Sequence variants of a nanobody against a Bacteroidota GIY-YIG nuclease superfamily protein

The starting design is a nanobody (VHH) modelled against the strands, neighbouring helices and C-terminal tail of its target, a GIY-YIG nuclease superfamily protein from Bacteroidota. All structures and binding effects described here are computed predictions, not experimental observations.

Target sequence: MYYTYIVFSEKLDKFYVGATEDLHRRMEEHNTGRSPYTKTGSPWQLVWSREFKIRSEALAEERRIKGKKSRKYIEWLIDSAGKAI

Starting design: QVQLVESGGGLVQAGGSLRLSCAASGFTSGIFQMNWFRRAPGKEREFVAAINLIVDLAFYTDSVQGRFTISRDHAKNTVSLQMNSLRPEDTAVYYCAAFSFRGGRKNDYWGQGTRVTVSA

Here is the predicted structure of the unmutated complex.
């Protein structure tokens, strides 16, 4: 399986959009400083993901979301993703 | 009223174990992750562990990896942090935290903290 995902840094008040075949490993990389793109913003929380069977579809979705260049679009995507506790 | 309440802190010898709990109430939706942070005397608050509620994945800072385990009890609306092989450098006030999004609005929720002291 392949994933398009969005993570949020509370520290930076920023979103990062990516794609991966291993969400667990990727979240660990974002939170251990081993990712140069997200090192300073740890911890990062996963706020949205979408699963694909085909890698090119996950990459296309990543490009589509990034291409919007819109925080409000990202916020719209995650609006219904949260959990009641 | 949205509330996070930590419990389970105390004094323990190095090598010992403690289990912290965070009881969450008043949330209707918009929570993606439950986090543990800690603040040692004279230091800034640092991330310890988190469990993401969307994918049920746990993450840890390097210094606690393999020693601490975060878990979720759906029936009790609690998140726990099992701390094993404790070291004096784990001495801190531990905070439970959640950062909600709802309708594009971000809200930060913090508990009052629970003190953990690890003696040599």

Numbering is sequential along each chain, and residues are the binder's unless assigned to the target. In CDR1, F27 and I31 lie against target I85, and F32 meets target V47, I78 and G82. In CDR2, N52 hydrogen-bonds to the backbone of target L46, while V55, L57 and F59 line the target helix bearing L23, H24 and M27. In CDR3, F101 sits among target F8, F15 and I78, with F99 and D108 near target E10. This design serves as the first lead.

Variant 1. With N52H+K106R, the binder is predicted to hold the target far more loosely than the starting design. N52 supplies the hydrogen bond to the backbone of target L46, and K106 rests on target F8. The variant cannot be placed reliably, so its contacts are unknown. Histidine may fit poorly against the strand, but its effect cannot be separated from that of the arginine.

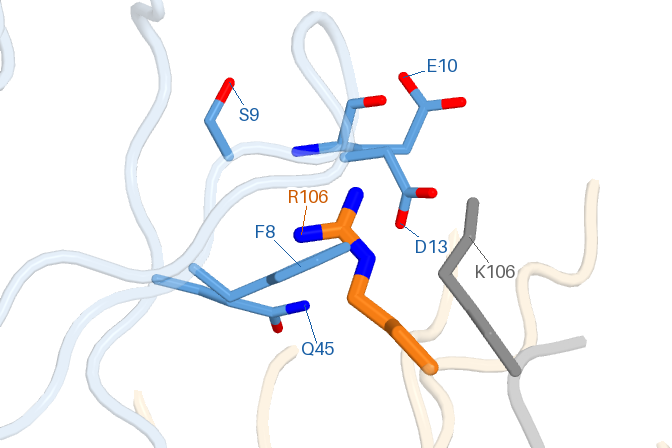
K106R, overlaid on the earlier pose near target F8, E10 and D13, with the old side chain in gray, the new one in orange and target residues in blue. Only one of the repeated predictions is pictured each time, with dashes for its possible hydrogen bonds; the discussion ignores those that don't recur across predictions.

Variant 2. After Q33A+N52D, predicted binding deteriorates. Alanine removes the side chain lying against target Q45, and aspartate replaces the amide at target L46. No dependable pose emerges. An aspartate side chain cannot normally donate a hydrogen bond, which could matter beside a backbone, although Q33A may also contribute.

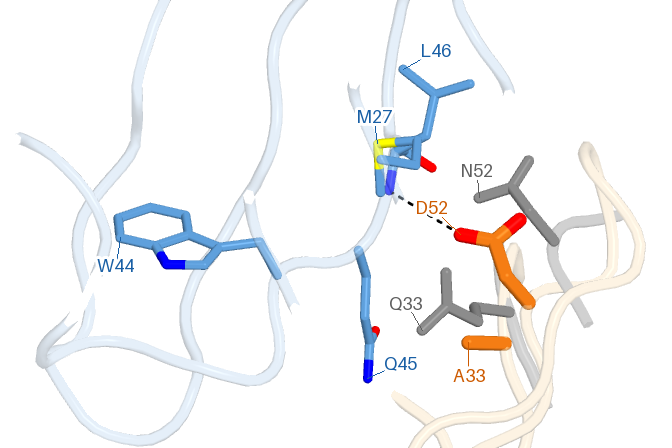
N52D and Q33A with target M27, W44, Q45 and L46.

Variant 3. The computed effect of V55A on binding is neutral. Valine contacts target L23 and L46, whereas alanine only grazes L46, and F101 loses its contact with target I78. The valine's extra bulk appears to add little here. The starting design remains the current lead.

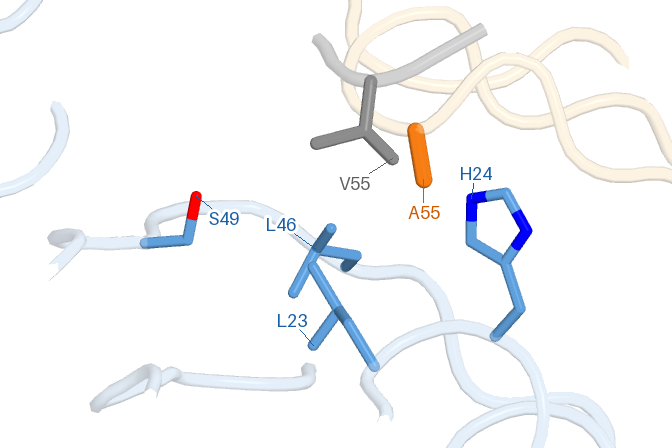
V55A with target L23, H24, L46 and S49.

Variant 4. The I31Y+D108K variant underperforms the current lead in predicted binding. K108 replaces a like-charge pairing with a salt bridge to target E10, and K106 gains one to target D13. However, Y31 loses the backbone hydrogen bond to target K83 and most of the contact with target I85, which F27 also leaves. The losses along the tail may outweigh the better charge pairing.

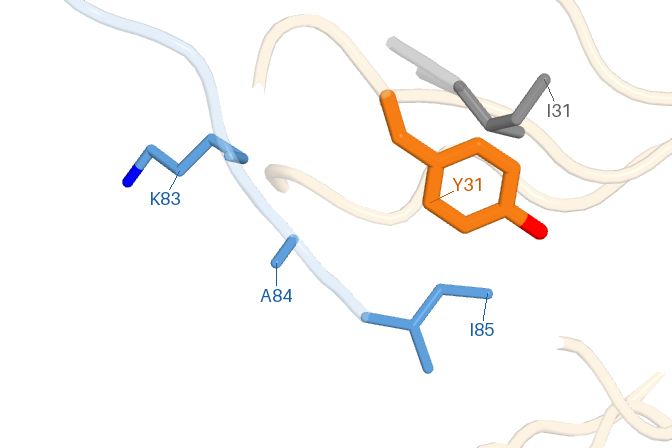
I31Y with target K83, A84 and I85.

Variant 5. With F99E, the binder is predicted to bind more tightly. The phenylalanine that lay against target E10 gives way to a glutamate that hydrogen-bonds to target Q45, a plausible match for that polar amide. The pose also shifts, bringing I54 onto target W48 and taking F27 off target I85, so the gain may owe as much to reseating as to the new bond. This variant becomes the current lead.

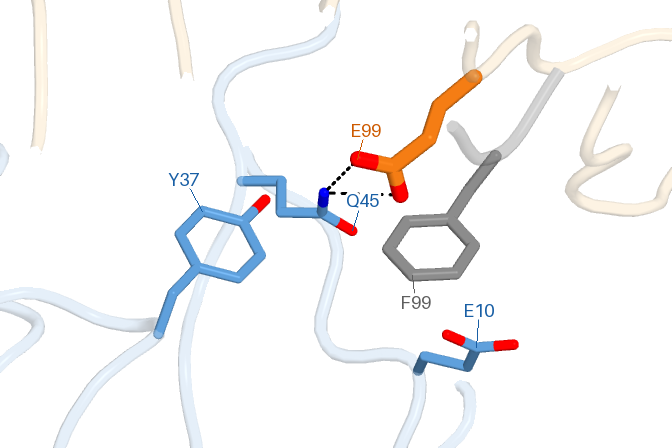
F99E with target E10, Y37 and Q45.

Variant 6. After S29R+G103Q, modelled binding remains comparable. Arginine lies against target G82 just as serine does, and glutamine, like glycine, only brushes target D79. Neither longer side chain finds a new partner, and neither mutation is kept.

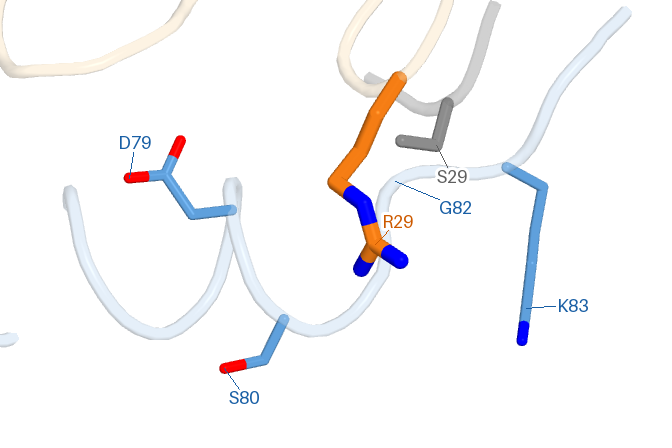
S29R with target D79, S80, G82 and K83.

Variant 7. The predicted effect of I54V+V55A, judged against the current lead, is an improvement. V54 keeps the isoleucine's contacts along target L46, V47, W48 and S49, while A55 largely withdraws from target L23, H24 and L46. Nearby, N52 gains packing against target L46, and L57 against target L23. Smaller side chains may let CDR2 settle closer. Both mutations are carried forward.

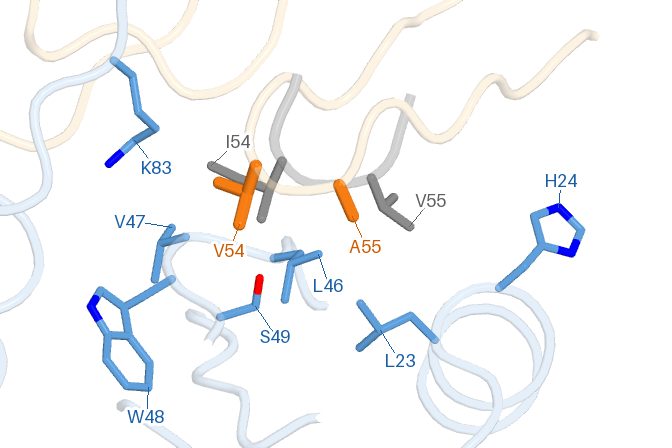
I54V and V55A with target L23, H24, L46 to S49, and K83.

Variant 8. The E99F variant parallels the current lead in predicted binding. The restored phenylalanine contacts target E10 and hydrogen-bonds to target Q45 through its backbone. F27 returns to target I85, and G30 and I31 bond to the backbone of target K83, but F32, L53 and V54 lose contact with target Q45, I85 and W48, respectively. These changes appear to balance, suggesting that glutamate's advantage depends on its surroundings. The lead retains E99.

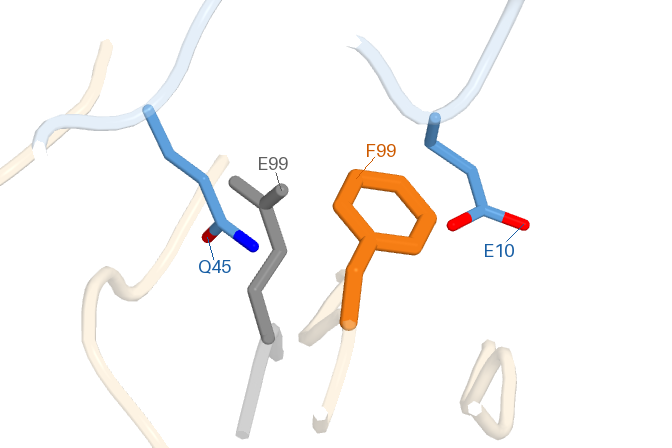
E99F near target E10 and Q45, with the old binder overlaid on the new pose.

Variant 9. With V54I+F101L, the binder is expected to bind more tightly. I54 keeps target L46, V47 and W48 and exchanges target S49 for K83. L101 retains target F8, F15 and I78 and adds V47, perhaps because leucine fits this hydrophobic patch better than a flat ring. Elsewhere, N77 meets target I85, K106 meets target F8, and the G103 backbone bonds to target D79. The two mutations share the credit and enter the current lead together.

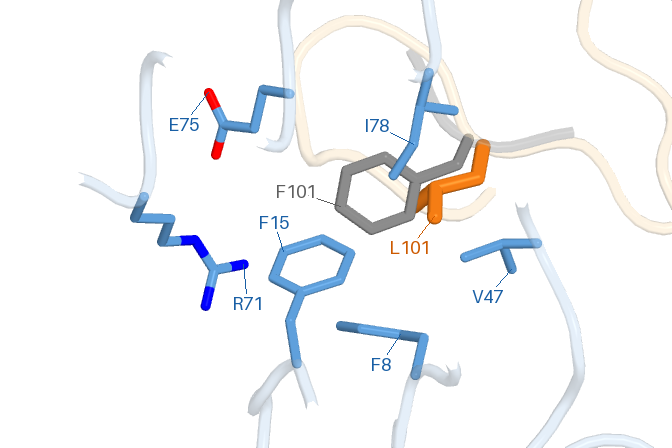
F101L with target F8, F15, V47 and I78.

Variant 10. After G104P, predicted binding deteriorates sharply. G104 makes only glancing contact with target R71 and E75, and the variant has no reliable pose. Since there is little direct contact to lose, the likelier cause is conformational: proline restricts the backbone and may prevent a CDR3 shape that glycine allows.

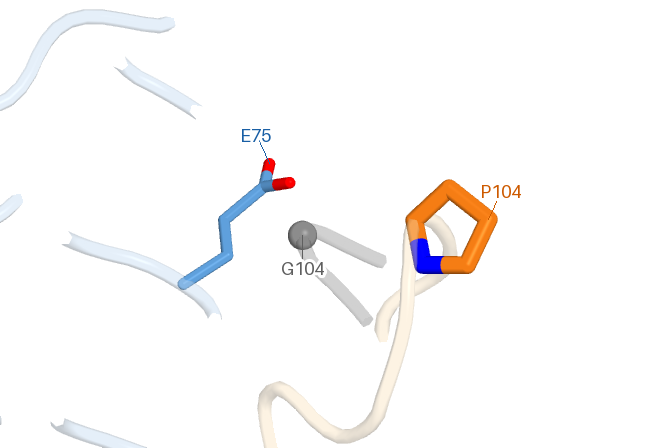
G104P with target E75.

Variant 11. The computed effect of K106L is a large reduction in binding. In the current lead, lysine lies against target F8 and E10 and forms a salt bridge with the latter. Leucine cannot supply that charge, and the binder adopts a different pose with L106 against target F52, E61 and R64. This single mutation suggests that the lysine helps hold CDR3 at its site.

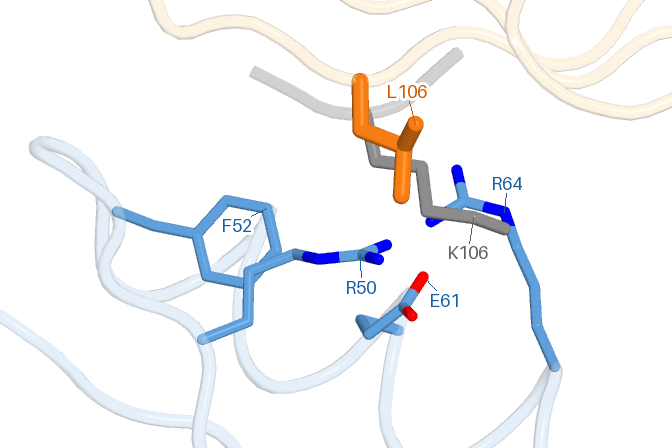
K106L near target F52, E61 and R64, with the old binder overlaid on the new pose.

Variant 12. The F32N+F59M variant falls far below the current lead in predicted binding. N32 trades the ring's packing against target Q45 and V47 for a hydrogen bond to Q45, and R72 replaces N77 at target I85. Position 59 has no consistent target contact before or after. Lost hydrophobic cover at position 32 is therefore the more plausible cause, though it is not isolated.

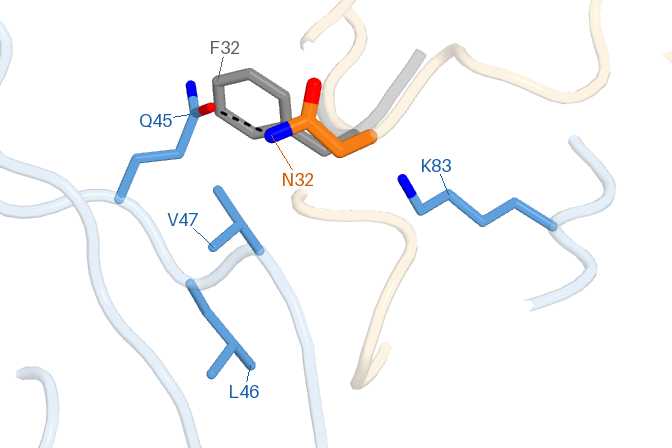
F32N with target Q45, L46, V47 and K83.

Variant 13. With I54T+L57V, the binder is predicted to bind much more loosely. In the lead, I54 covers target L46, V47, W48 and K83, and L57 covers target H24 and M27. The variant sits differently, with T54 lacking a stable partner and V57 against target W76. A polar residue at one position and a shorter one at the other probably weaken CDR2's hydrophobic face.

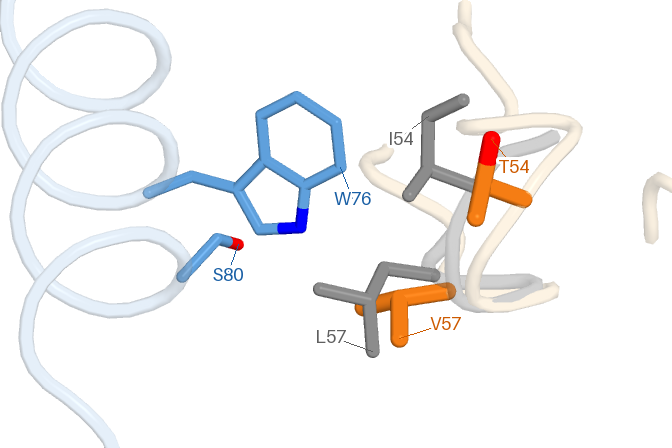
I54T and L57V near target W76 and S80, with the old binder overlaid on the new pose.

Variant 14. After N35L+G104E, modelled binding deteriorates severely, and no trustworthy pose is found. N35 has no persistent target contact, so any effect there is probably indirect. Glutamate at position 104 could be repelled by target E75 or, like proline, could disfavor a backbone shape open to glycine.

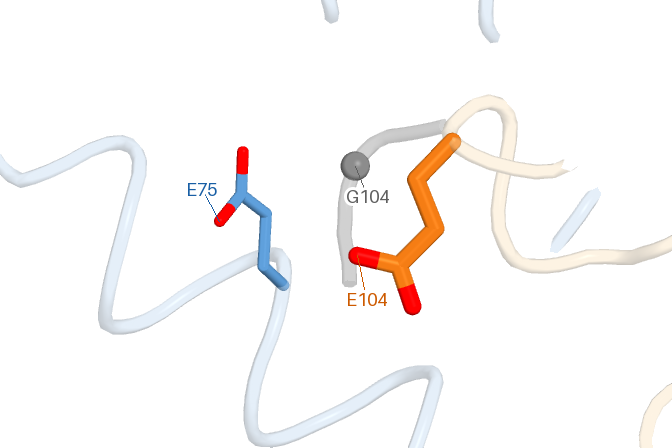
G104E, overlaid on the earlier pose near target E75.

Variant 15. The predicted effect of Q33A+L57I is a large reduction in binding. A33 loses only a marginal contact with target Q45. I57 keeps target H24 and M27 and adds L23, while I31 gains target I85. The contacts do not explain this result. Q33A also occurs in variant 2, but neither variant separates it from its partner mutation.

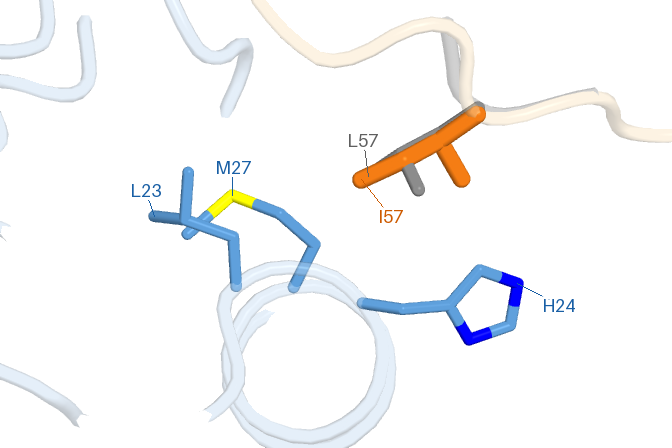
L57I with target L23, H24 and M27.

Variant 16. The R102K+K106E variant underperforms the current lead in computed binding. The pose changes, and position 102 skims target E57 instead of D79. E106 has no lasting contact, forfeiting the lysine's packing against target F8 and its salt bridge with target E10. Charge reversal beside that glutamate seems a likelier cause than the conservative change at 102.

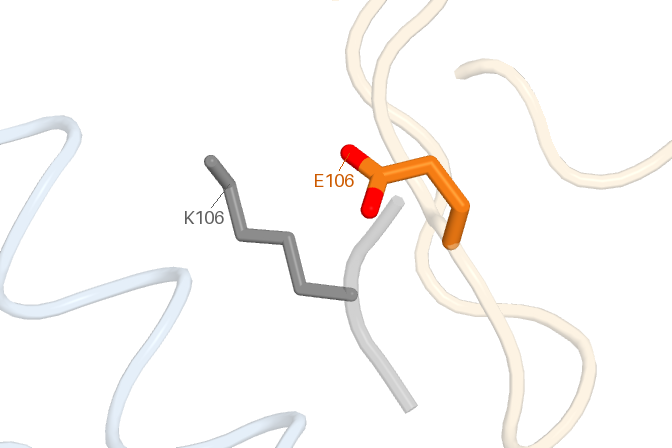
K106E, with the old binder overlaid on the new pose and no target residue close enough to draw.

Variant 17. With S29R+F32K, the binder is expected to bind far more loosely. R29 stays at the periphery, close to target G82 and K83. K32 still reaches target V47 but loses target Q45. Because S29R is tolerated in variant 6, suspicion falls on replacing the aromatic ring with a charged side chain at a hydrophobic surface.

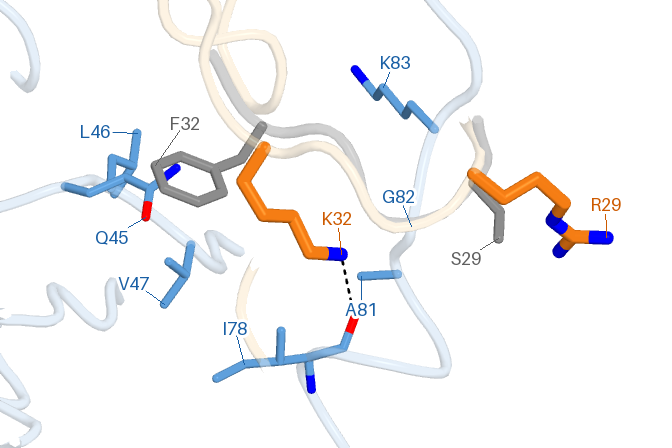
F32K and S29R with target Q45, V47, I78, G82 and K83.

Variant 18. After S29W+K106Y, predicted binding deteriorates greatly. W29 lacks even the serine's faint contact with target G82. The binder takes another pose, in which Y106 leaves target F8 and E10 to lie against target F52, E57 and R64, with hydrogen bonds to target E57 and E61. These bonds apparently do not compensate for the original site, although the tryptophan may share responsibility.

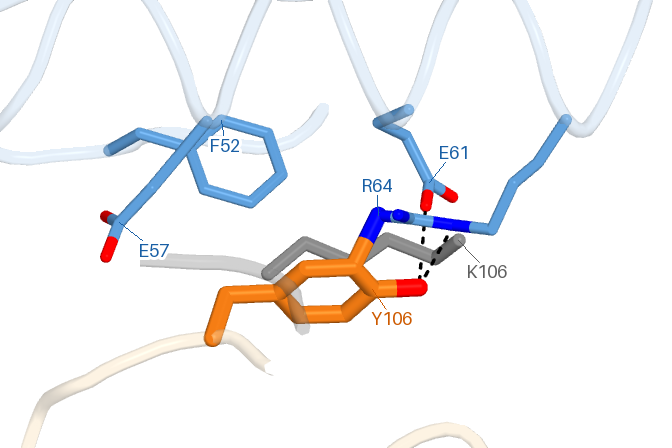
K106Y near target F52, E57, E61 and R64, with the old binder overlaid on the new pose.

The best design overall is variant 9, which differs from the starting design by V55A+F99E+F101L, position 54 having returned to isoleucine. It is predicted to bind far better than the start, and its interface is modelled with confidence.

Final design: QVQLVESGGGLVQAGGSLRLSCAASGFTSGIFQMNWFRRAPGKEREFVAAINLIADLAFYTDSVQGRFTISRDHAKNTVSLQMNSLRPEDTAVYYCAAESLRGGRKNDYWGQGTRVTVSA

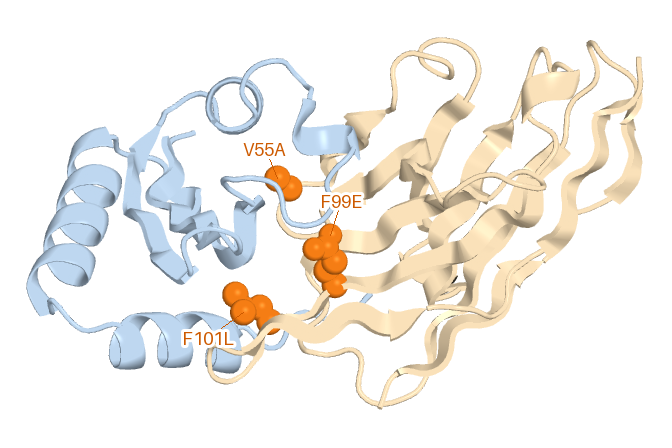
The final complex, with the target in pale blue, the binder in pale orange and the side chains that differ from the start as orange spheres.

The predictions favor a binder that covers the target's hydrophobic strand surface around V47 with nonpolar side chains: an aromatic ring at 32, isoleucine or valine at 54, and, in the best design, leucine at 101 against target F8, F15 and I78. L57 extends this face to target H24 and M27, alanine suffices at 55, and M34, L53 and N77 meet target I85.

Around this core, the favored polar contacts are the K106 salt bridge to target E10, the N52 hydrogen bond to the backbone of target L46, and the G103 backbone bond to target D79. Position 99 can engage target Q45 through a glutamate, though phenylalanine does comparably in one background.

The predictions argue against replacing K106, since leucine, glutamate and tyrosine each accompany a different pose and weaker computed binding. They also favor keeping glycine at 104. On the less direct evidence of paired mutations, they disfavor polar or charged residues at 32, threonine at 54, and changes to Q33 or N52. An added salt bridge or hydrogen bond is not expected to help when it comes at the cost of established packing.